Substitutions in a minibinder against a bacterial thioesterase-like protein

The target is a bacterial fluoroacetyl-CoA-specific thioesterase-like domain-containing protein.

Target sequence: MAKDIPIGARGEAEETVEFKHTLTSHHPELPPVYSTPEMIRLMETAAFHALQPYCEGDEITVGTSINIEHRAASRIGTRVKAEAALESFDGRFYTLRVTARDEKQEIGRGTVGRAVVSIGKFVERMKGGSGSAAREIPRPARENAGLRDDAPPGK

Starting binder sequence: GFTLTINIRVPGNPVPPEVVVYGEPDSVEVEVYRDEEGWLVVNIRVESEDDDIVEVEIYNLYAR

The two are predicted to dock like this:
Amino acid sequence: MAKDIPIGARGEAEETVEFKHTLTSHHPELPPVYSTPEMIRLMETAAFHALQPYCEGDEITVGTSINIEHRAASRIGTRVKAEAALESFDGRFYTLRVTARDEKQEIGRGTVGRAVVSIGKFVERMKGGSGSAAREIPRPARENAGLRDDAPPGK
Amino acid sequence: GFTLTINIRVPGNPVPPEVVVYGEPDSVEVEVYRDEEGWLVVNIRVESEDDDIVEVEIYNLYAR
């Protein structure tokens, strides 16, 4: 089991935005800016780095929640740095405060959740479970005016 | 079992995001809307009784 991980344990990750990190790599008509999923991956990496030094044996952390805002665009060539700091632990999930910054401003912030798992047990579950299969979810209706497709929680 | 939650907010986005979930979850809920300030909100909740690996891919999502 992981040692007691101190509140404020921290980690970092950084990258320079390349074409592969942009929306244009998937949709040529969209702007060549850093995609939200790539910023989230960098934040997850920072959070992984914060907790991994306290893991023992075959322990690793995996993501369990993401709550973030991505507030500003970053162009190709921009250096982005994510930082994570342990904020709380509820006995099962670690909650980390995360930020991402470019050279001029904070471009994103929020929290991520992580849990400690045993690599051995994790690999055994993958061998015993079904393989990955795509499951498509109904896409929201295309809209130009900001209409909602789903009721809020509590419907 | 476990619940995976993903809550993302970005200012303005001219193309609707697409969400694809891989694996064998027991349930998947996706909510996409614009709030009163014009932010695009994407909320995803995935439940799995078997703790199987679930991968979520999100496309067309960026900050303006």

All structures here are computed, so every effect on binding is a prediction rather than a measurement.

1. The binder receives Val19→Leu and Tyr62→Leu. Val19 has no stable target contact, while Tyr62, in a loop, rests against target Leu23, Pro31 and Val33 and hydrogen-bonds through its backbone to Thr36. The variant is predicted to bind more weakly than the starting design, which remains the incumbent. Leu62 keeps the nonpolar contacts but loses the hydrogen bond. A branched side chain may fit this patch less well, although Leu19 could also be responsible.

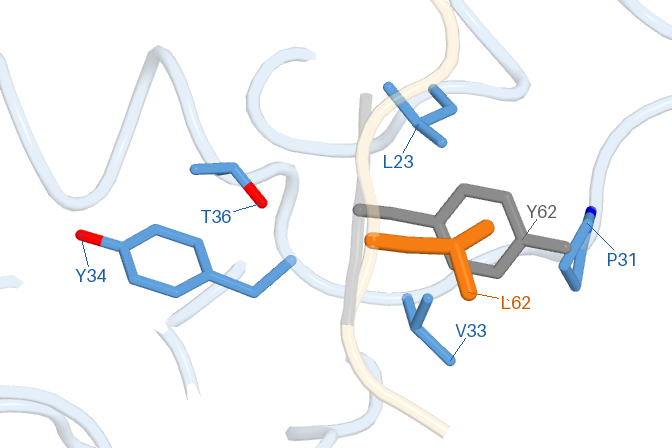
Tyr62→Leu, with the old side chain in gray, the new in orange, and target Leu23, Pro31, Val33 and Thr36 in blue. Here and below, any dashes link polar atoms that lie close in one sampled model; the text follows the consensus of the predictions, so the two can differ.

2. Tyr62→Met alone replaces the ring lying on that same patch. Predicted binding is essentially unchanged, and the incumbent stays. Met62 preserves both the packing and the bond to target Thr36, suggesting that an aromatic ring is dispensable here.

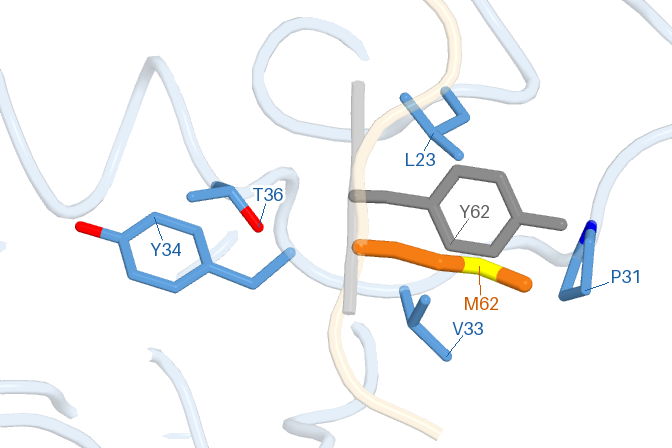
Tyr62→Met beside target Leu23, Pro31, Val33 and Thr36.

3. Tyr22→Ser, Glu24→Asp and Glu37→Asp alter binder residues without lasting target contacts. The variant is predicted to bind about as tightly and is not kept. The new residues also stay clear of the target, and a hydrogen bond from binder Gly1 to target Arg92 disappears at no evident cost.

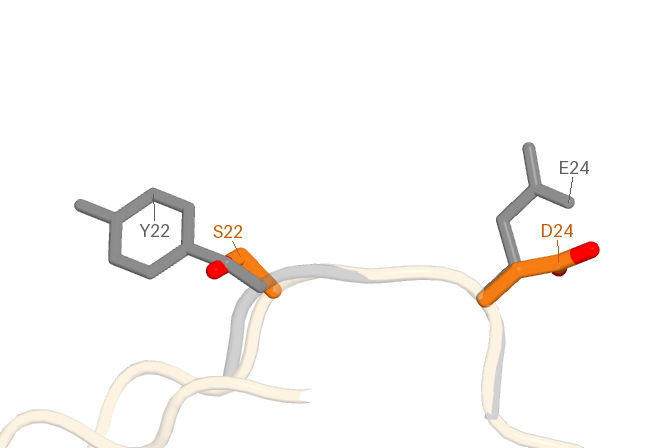
Tyr22→Ser and Glu24→Asp, with the old binder overlaid on the new pose and no target residue near enough to draw.

4. Gly23→Glu and Glu31→Arg change a loop and a strand position, neither engaging the target. Predicted binding holds level, leaving the incumbent in place. Glu23 approaches target Glu136, but the like charges bring no apparent penalty.

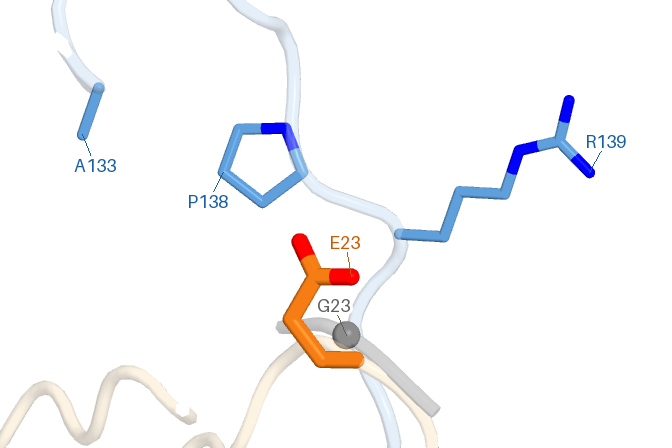
Gly23→Glu near target Ala133, Pro138 and Arg139.

5. Glu18→Ile replaces a residue outside the interface, and Asn60→Asp one that touches and hydrogen-bonds to target His27. The pair is predicted to leave binding much as it was and is set aside. Asp60 retains both interactions, probably because it resembles asparagine in shape and still accepts hydrogen bonds. Ile18 finds no partner, while the backbone of binder Asp50 gains a bond to target Arg125.

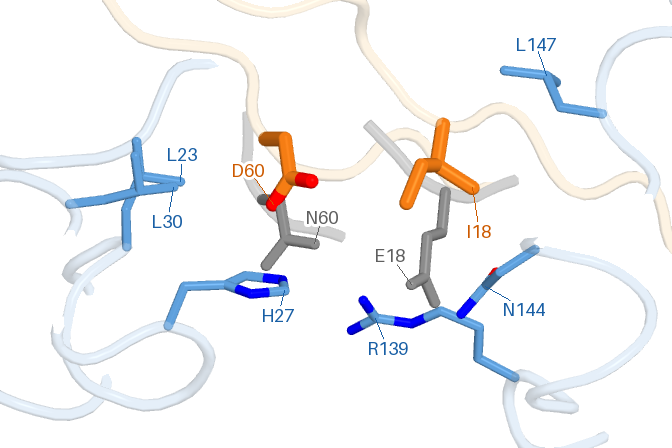
Asn60→Asp and Glu18→Ile, with target Leu23, His27 and Leu30.

6. Pro11→Leu changes a residue of the binder's first strand that lies against target Arg71, and Ile53→Pro a loop residue with no regular partner. The variant is predicted to bind more tightly and becomes the incumbent. Leu11 still meets Arg71 and adds a backbone hydrogen bond with target His70, while Pro53 settles against target Phe122 in a helix. Binder Thr5 loses its bond with target Thr64. Leucine has the backbone NH that proline lacks, which plausibly extends the pairing of binder and target strands, but either substitution could supply the gain.

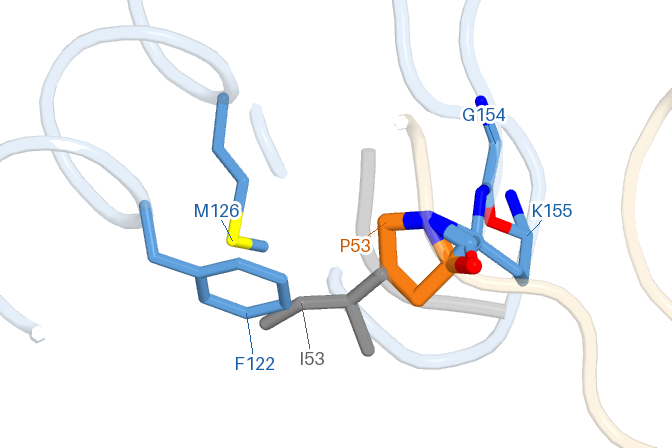
Ile53→Pro beside target Phe122 and Met126.

7. Ala63→Tyr enlarges a loop residue nestled against target His70, Arg71 and Ala72. The substitution is predicted to diminish binding and is dropped. Tyr63 additionally reaches target Ala73 and hydrogen-bonds to the Arg71 backbone, but binder Leu11 leaves Arg71 and binder Leu61 loses a bond to target Thr36. The bulky ring seems to gain its contacts by displacing more useful ones.

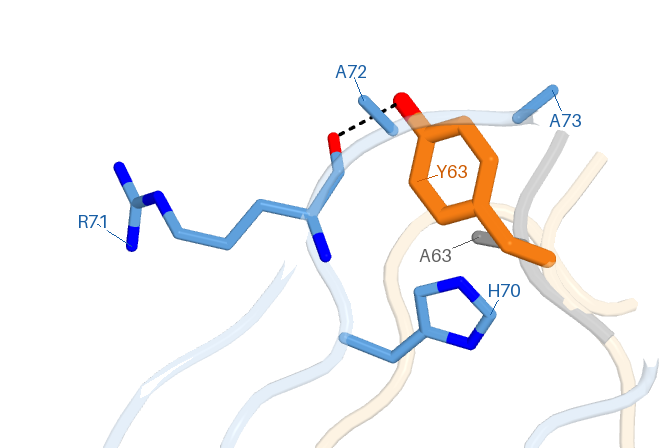
Ala63→Tyr with target His70, Arg71, Ala72 and Ala73.

8. This trial combines Ile8→Val, Ile58→Val and Ala63→Pro. Ile8 contacts target Ile40 and Ile68, Ile58 grazes Pro37, and Ala63 lies along His70 to Ala72. No clear change in binding is predicted, and the incumbent stands. Both valines now meet target Leu147, Pro63 adds target Ala73, and binder Glu55 forms a salt bridge with target Arg148. These gains may offset the packing lost at position 8.

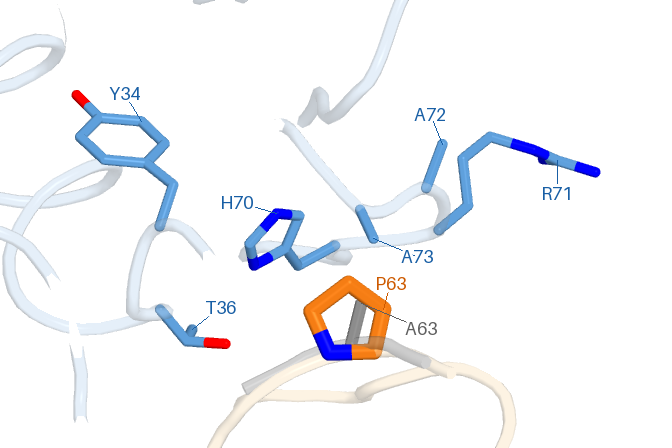
Ala63→Pro among target Tyr34, Thr36 and His70 to Ala73.

9. Ile6→Leu alters a first-strand side chain resting on target Ile66. The variant is predicted to bind similarly and is not adopted. Leu6 keeps that contact, so either nonpolar isomer appears adequate.

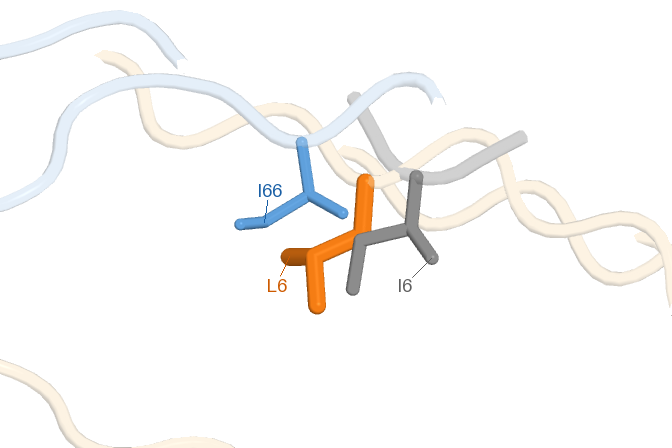
Ile6→Leu next to target Ile66.

10. Leu4→Lys puts a charge where the first strand touches target Thr64. The predicted effect is neutral, so Leu4 stays. Lys4 only brushes target Gly63, Thr64 and Glu143. New salt bridges from binder Glu55 and Glu57 to target Arg148 may compensate for the looser packing.

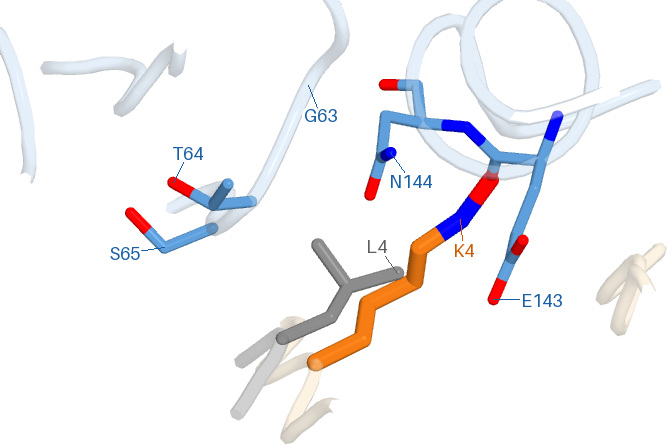
Leu4→Lys near target Gly63, Thr64 and Glu143.

11. Tyr62→Met, at the patch of target Leu23, Pro31 and Val33, recurs in a binder now carrying Leu11 and Pro53. It is predicted to boost binding and is carried forward. Met62 also reaches target Leu30, as does binder Val15, although binder Leu61 loses a bond to target Thr36. Since the same substitution is neutral in trial 2, the intervening changes probably position the flexible methionine to cover more of the patch.

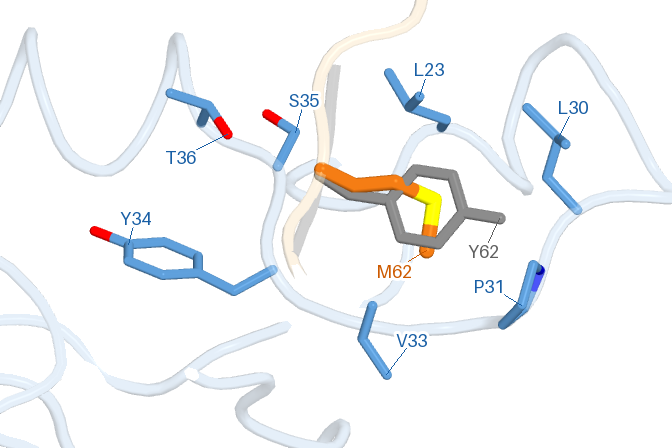
Tyr62→Met with target Leu23, Leu30, Pro31 and Val33.

12. Leu4→Ile moves the branch point of the side chain lying on target Thr64. Binding is predicted to stay about the same, and the incumbent is retained. Ile4 makes only glancing contact with Thr64, which suggests, as lysine does, that close packing here matters little.

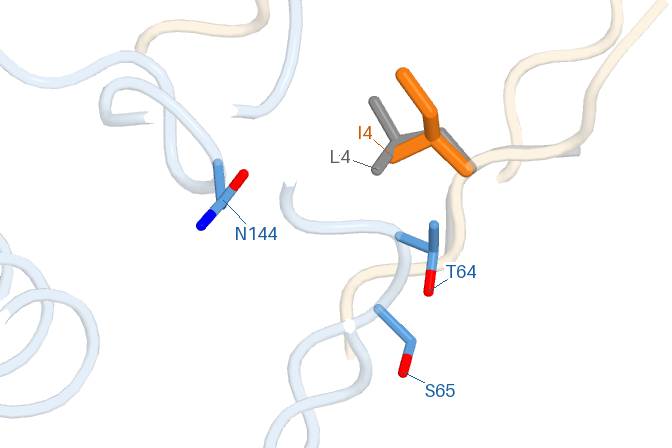
Leu4→Ile near target Thr64, Ser65 and Asn144.

13. Ile8→Phe, Glu55→Arg and Tyr59→Val all fall in binder strands. Ile8 sits against target Ile40 and Ile68, Glu55 has no persistent partner, and Tyr59 lies on target Asp150, Ala151 and Pro152. The variant is predicted to bind much more weakly and is discarded. Phe8 keeps Ile68 but loses Ile40, Arg55 skims target Glu136, and Val59 is out of contact. A poorly fitting ring and the lost tyrosine packing are both plausible causes.

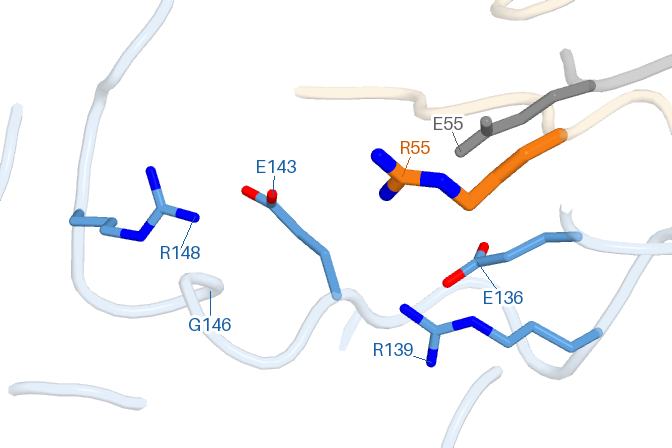
Glu55→Arg among target Glu136, Arg139, Glu143 and Arg148.

14. The substitutions are Asn13→Ser, Glu57→Asp and Arg64→Gln. Asn13 is off the interface, Glu57 leans on target Arg148, and Arg64 lightly touches target Pro31 and Ala73. Together they are predicted to boost binding, and all pass into the incumbent. Ser13 and Asp57 have no stable partners, Gln64 stays marginal while also grazing target Arg71, and binder Val10 gains packing against target His70. These contacts do not clearly explain the improvement.

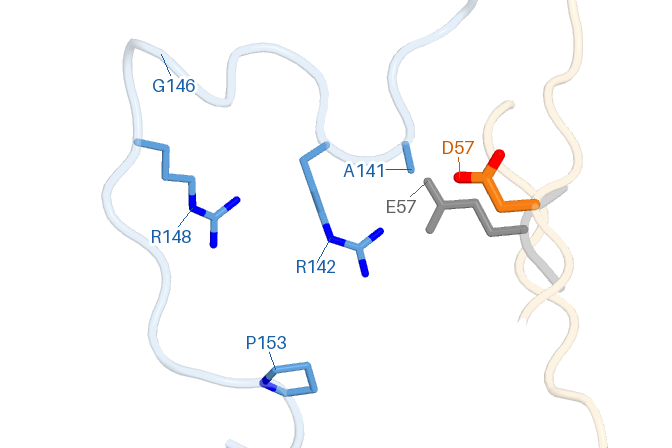
Glu57→Asp near target Ala141, Arg142 and Arg148.

15. Asn7→Ile and Arg9→Leu replace first-strand residues whose backbones together pair with target Ile66, Ile68 and His70. Asn7 also touches target Asn67, and Arg9 forms a salt bridge with target Glu69. The pair is predicted to diminish binding sharply and is rejected. The binder can no longer be placed reliably, so its new contacts are unknown. Nonpolar side chains probably suit this polar face of the target strand poorly, and leucine cannot maintain the salt bridge.

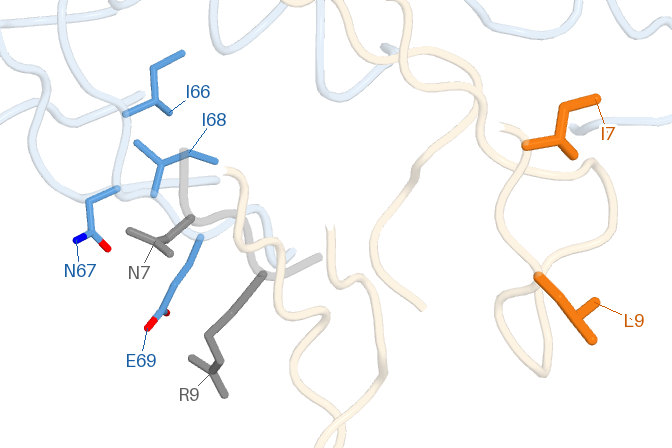
Arg9→Leu and Asn7→Ile overlaid on the earlier pose, with target Ile66 to Glu69.

16. Phe2→Leu, Ile6→Pro and Arg9→Gln change residues that respectively graze target Arg92, rest on Ile66 and pair with Glu69. Far weaker binding is predicted, and the incumbent stands. No dependable binding arrangement emerges. Proline may distort the middle of the pairing strand, and glutamine lacks arginine's charge, but the effects cannot be separated.

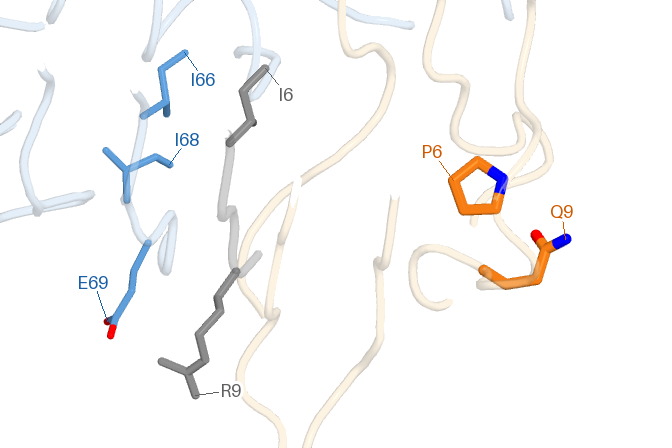
Arg9→Gln and Ile6→Pro overlaid on the earlier pose, with target Ile66, Ile68 and Glu69.

17. Thr5→Gln alters a residue whose backbone pairs with target Ile66, and Asp57→Val a strand residue without a regular contact. The variant is predicted to bind more weakly and is not kept. Gln5 preserves the pairing and Val57 remains unengaged, so the contacts leave the loss unexplained. Threonine's preference for strands may play a part.

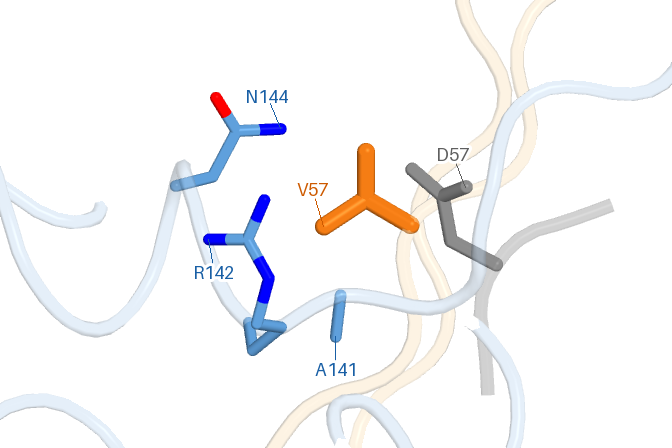
Asp57→Val near target Ala141, Arg142 and Asn144.

18. Pro53→Gln and Met62→Thr introduce polar side chains into binder loops. Pro53 lies against target Phe122 and Met126, and Met62 covers target Leu23, Leu30, Pro31 and Val33. The combination is predicted to diminish binding greatly and is dropped. Gln53 leaves the helix and merely brushes target Glu136, while Thr62 hydrogen-bonds to the target Tyr34 backbone but loses Leu30 and Pro31. Reduced hydrophobic packing at either or both sites is the likely cause.

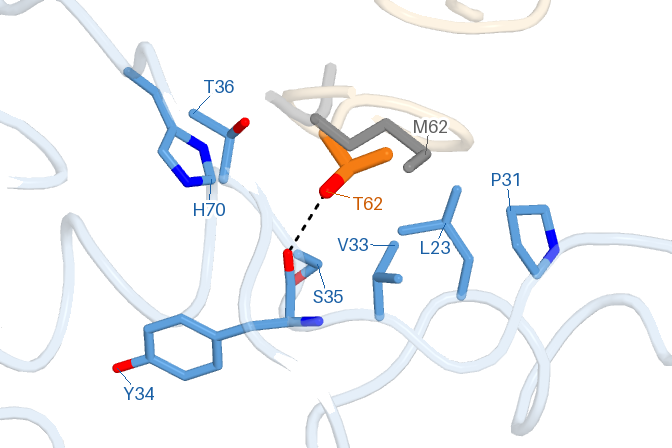
Met62→Thr with target Leu23, Pro31, Val33 and Tyr34.

19. Trp39→Asp, Glu55→Pro and Asp57→Thr change binder strand residues. Trp39 spans target Glu69 and Arg71, Glu55 just reaches target Pro140 and Ala141, and Asp57 has no consistent partner. The variant is predicted to bind more weakly, leaving the incumbent unchanged. Asp39 forms a salt bridge with Arg71, but binder Arg9 loses its own with Glu69, and neither Pro55 nor Thr57 engages the target. The new charge pair may not repay those losses, and proline could also disturb its strand.

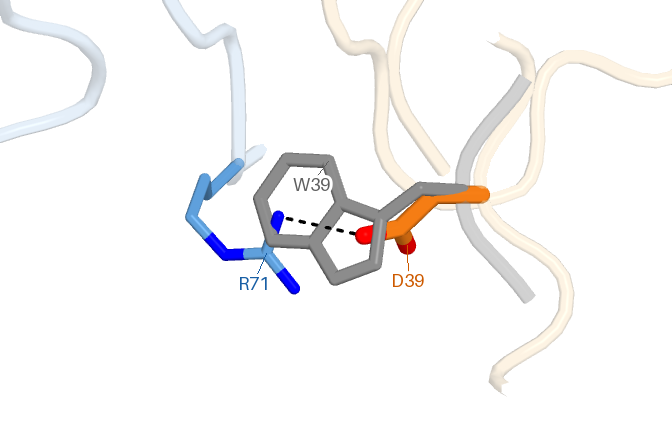
Trp39→Asp beside target Arg71, with the old binder overlaid on the new pose.

The best design is the incumbent from trial 14, carrying Pro11→Leu, Asn13→Ser, Ile53→Pro, Glu57→Asp, Tyr62→Met and Arg64→Gln. It is predicted to bind much more tightly than the starting design, and its interface is modeled with confidence.

Final binder sequence: GFTLTINIRVLGSPVPPEVVVYGEPDSVEVEVYRDEEGWLVVNIRVESEDDDPVEVDIYNLMAQ

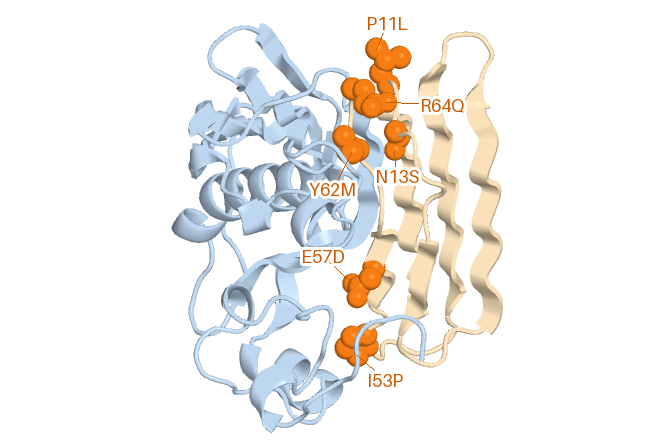
The final complex, with the target in pale blue, the binder in pale orange and side chains that differ from the start as orange spheres.

The predictions favor a binder strand, residues 5 to 11, that pairs with target Ile66 to His70 and is free of proline. It is best served by aliphatic side chains at 6 and 8, facing target Ile66, Ile68 and Ile40, and by polar Asn7 and positive Arg9, facing target Asn67 and Glu69. Around that strand, the favored binder residues are a long, flexible Met62 on the target's Leu23, Leu30, Pro31 and Val33 patch, a nonpolar Pro53 on Phe122 and Met126, a broad Trp39 across Glu69 and Arg71, a hydrogen-bonding residue at 60 for His27, and a small residue at 63. Position 4 is tolerant. The predictions disfavor tyrosine at 63 and, on evidence from combined substitutions only, phenylalanine at 8, nonpolar residues at 7 and 9, aspartate at 39, glutamine at 53, and leucine or threonine at 62.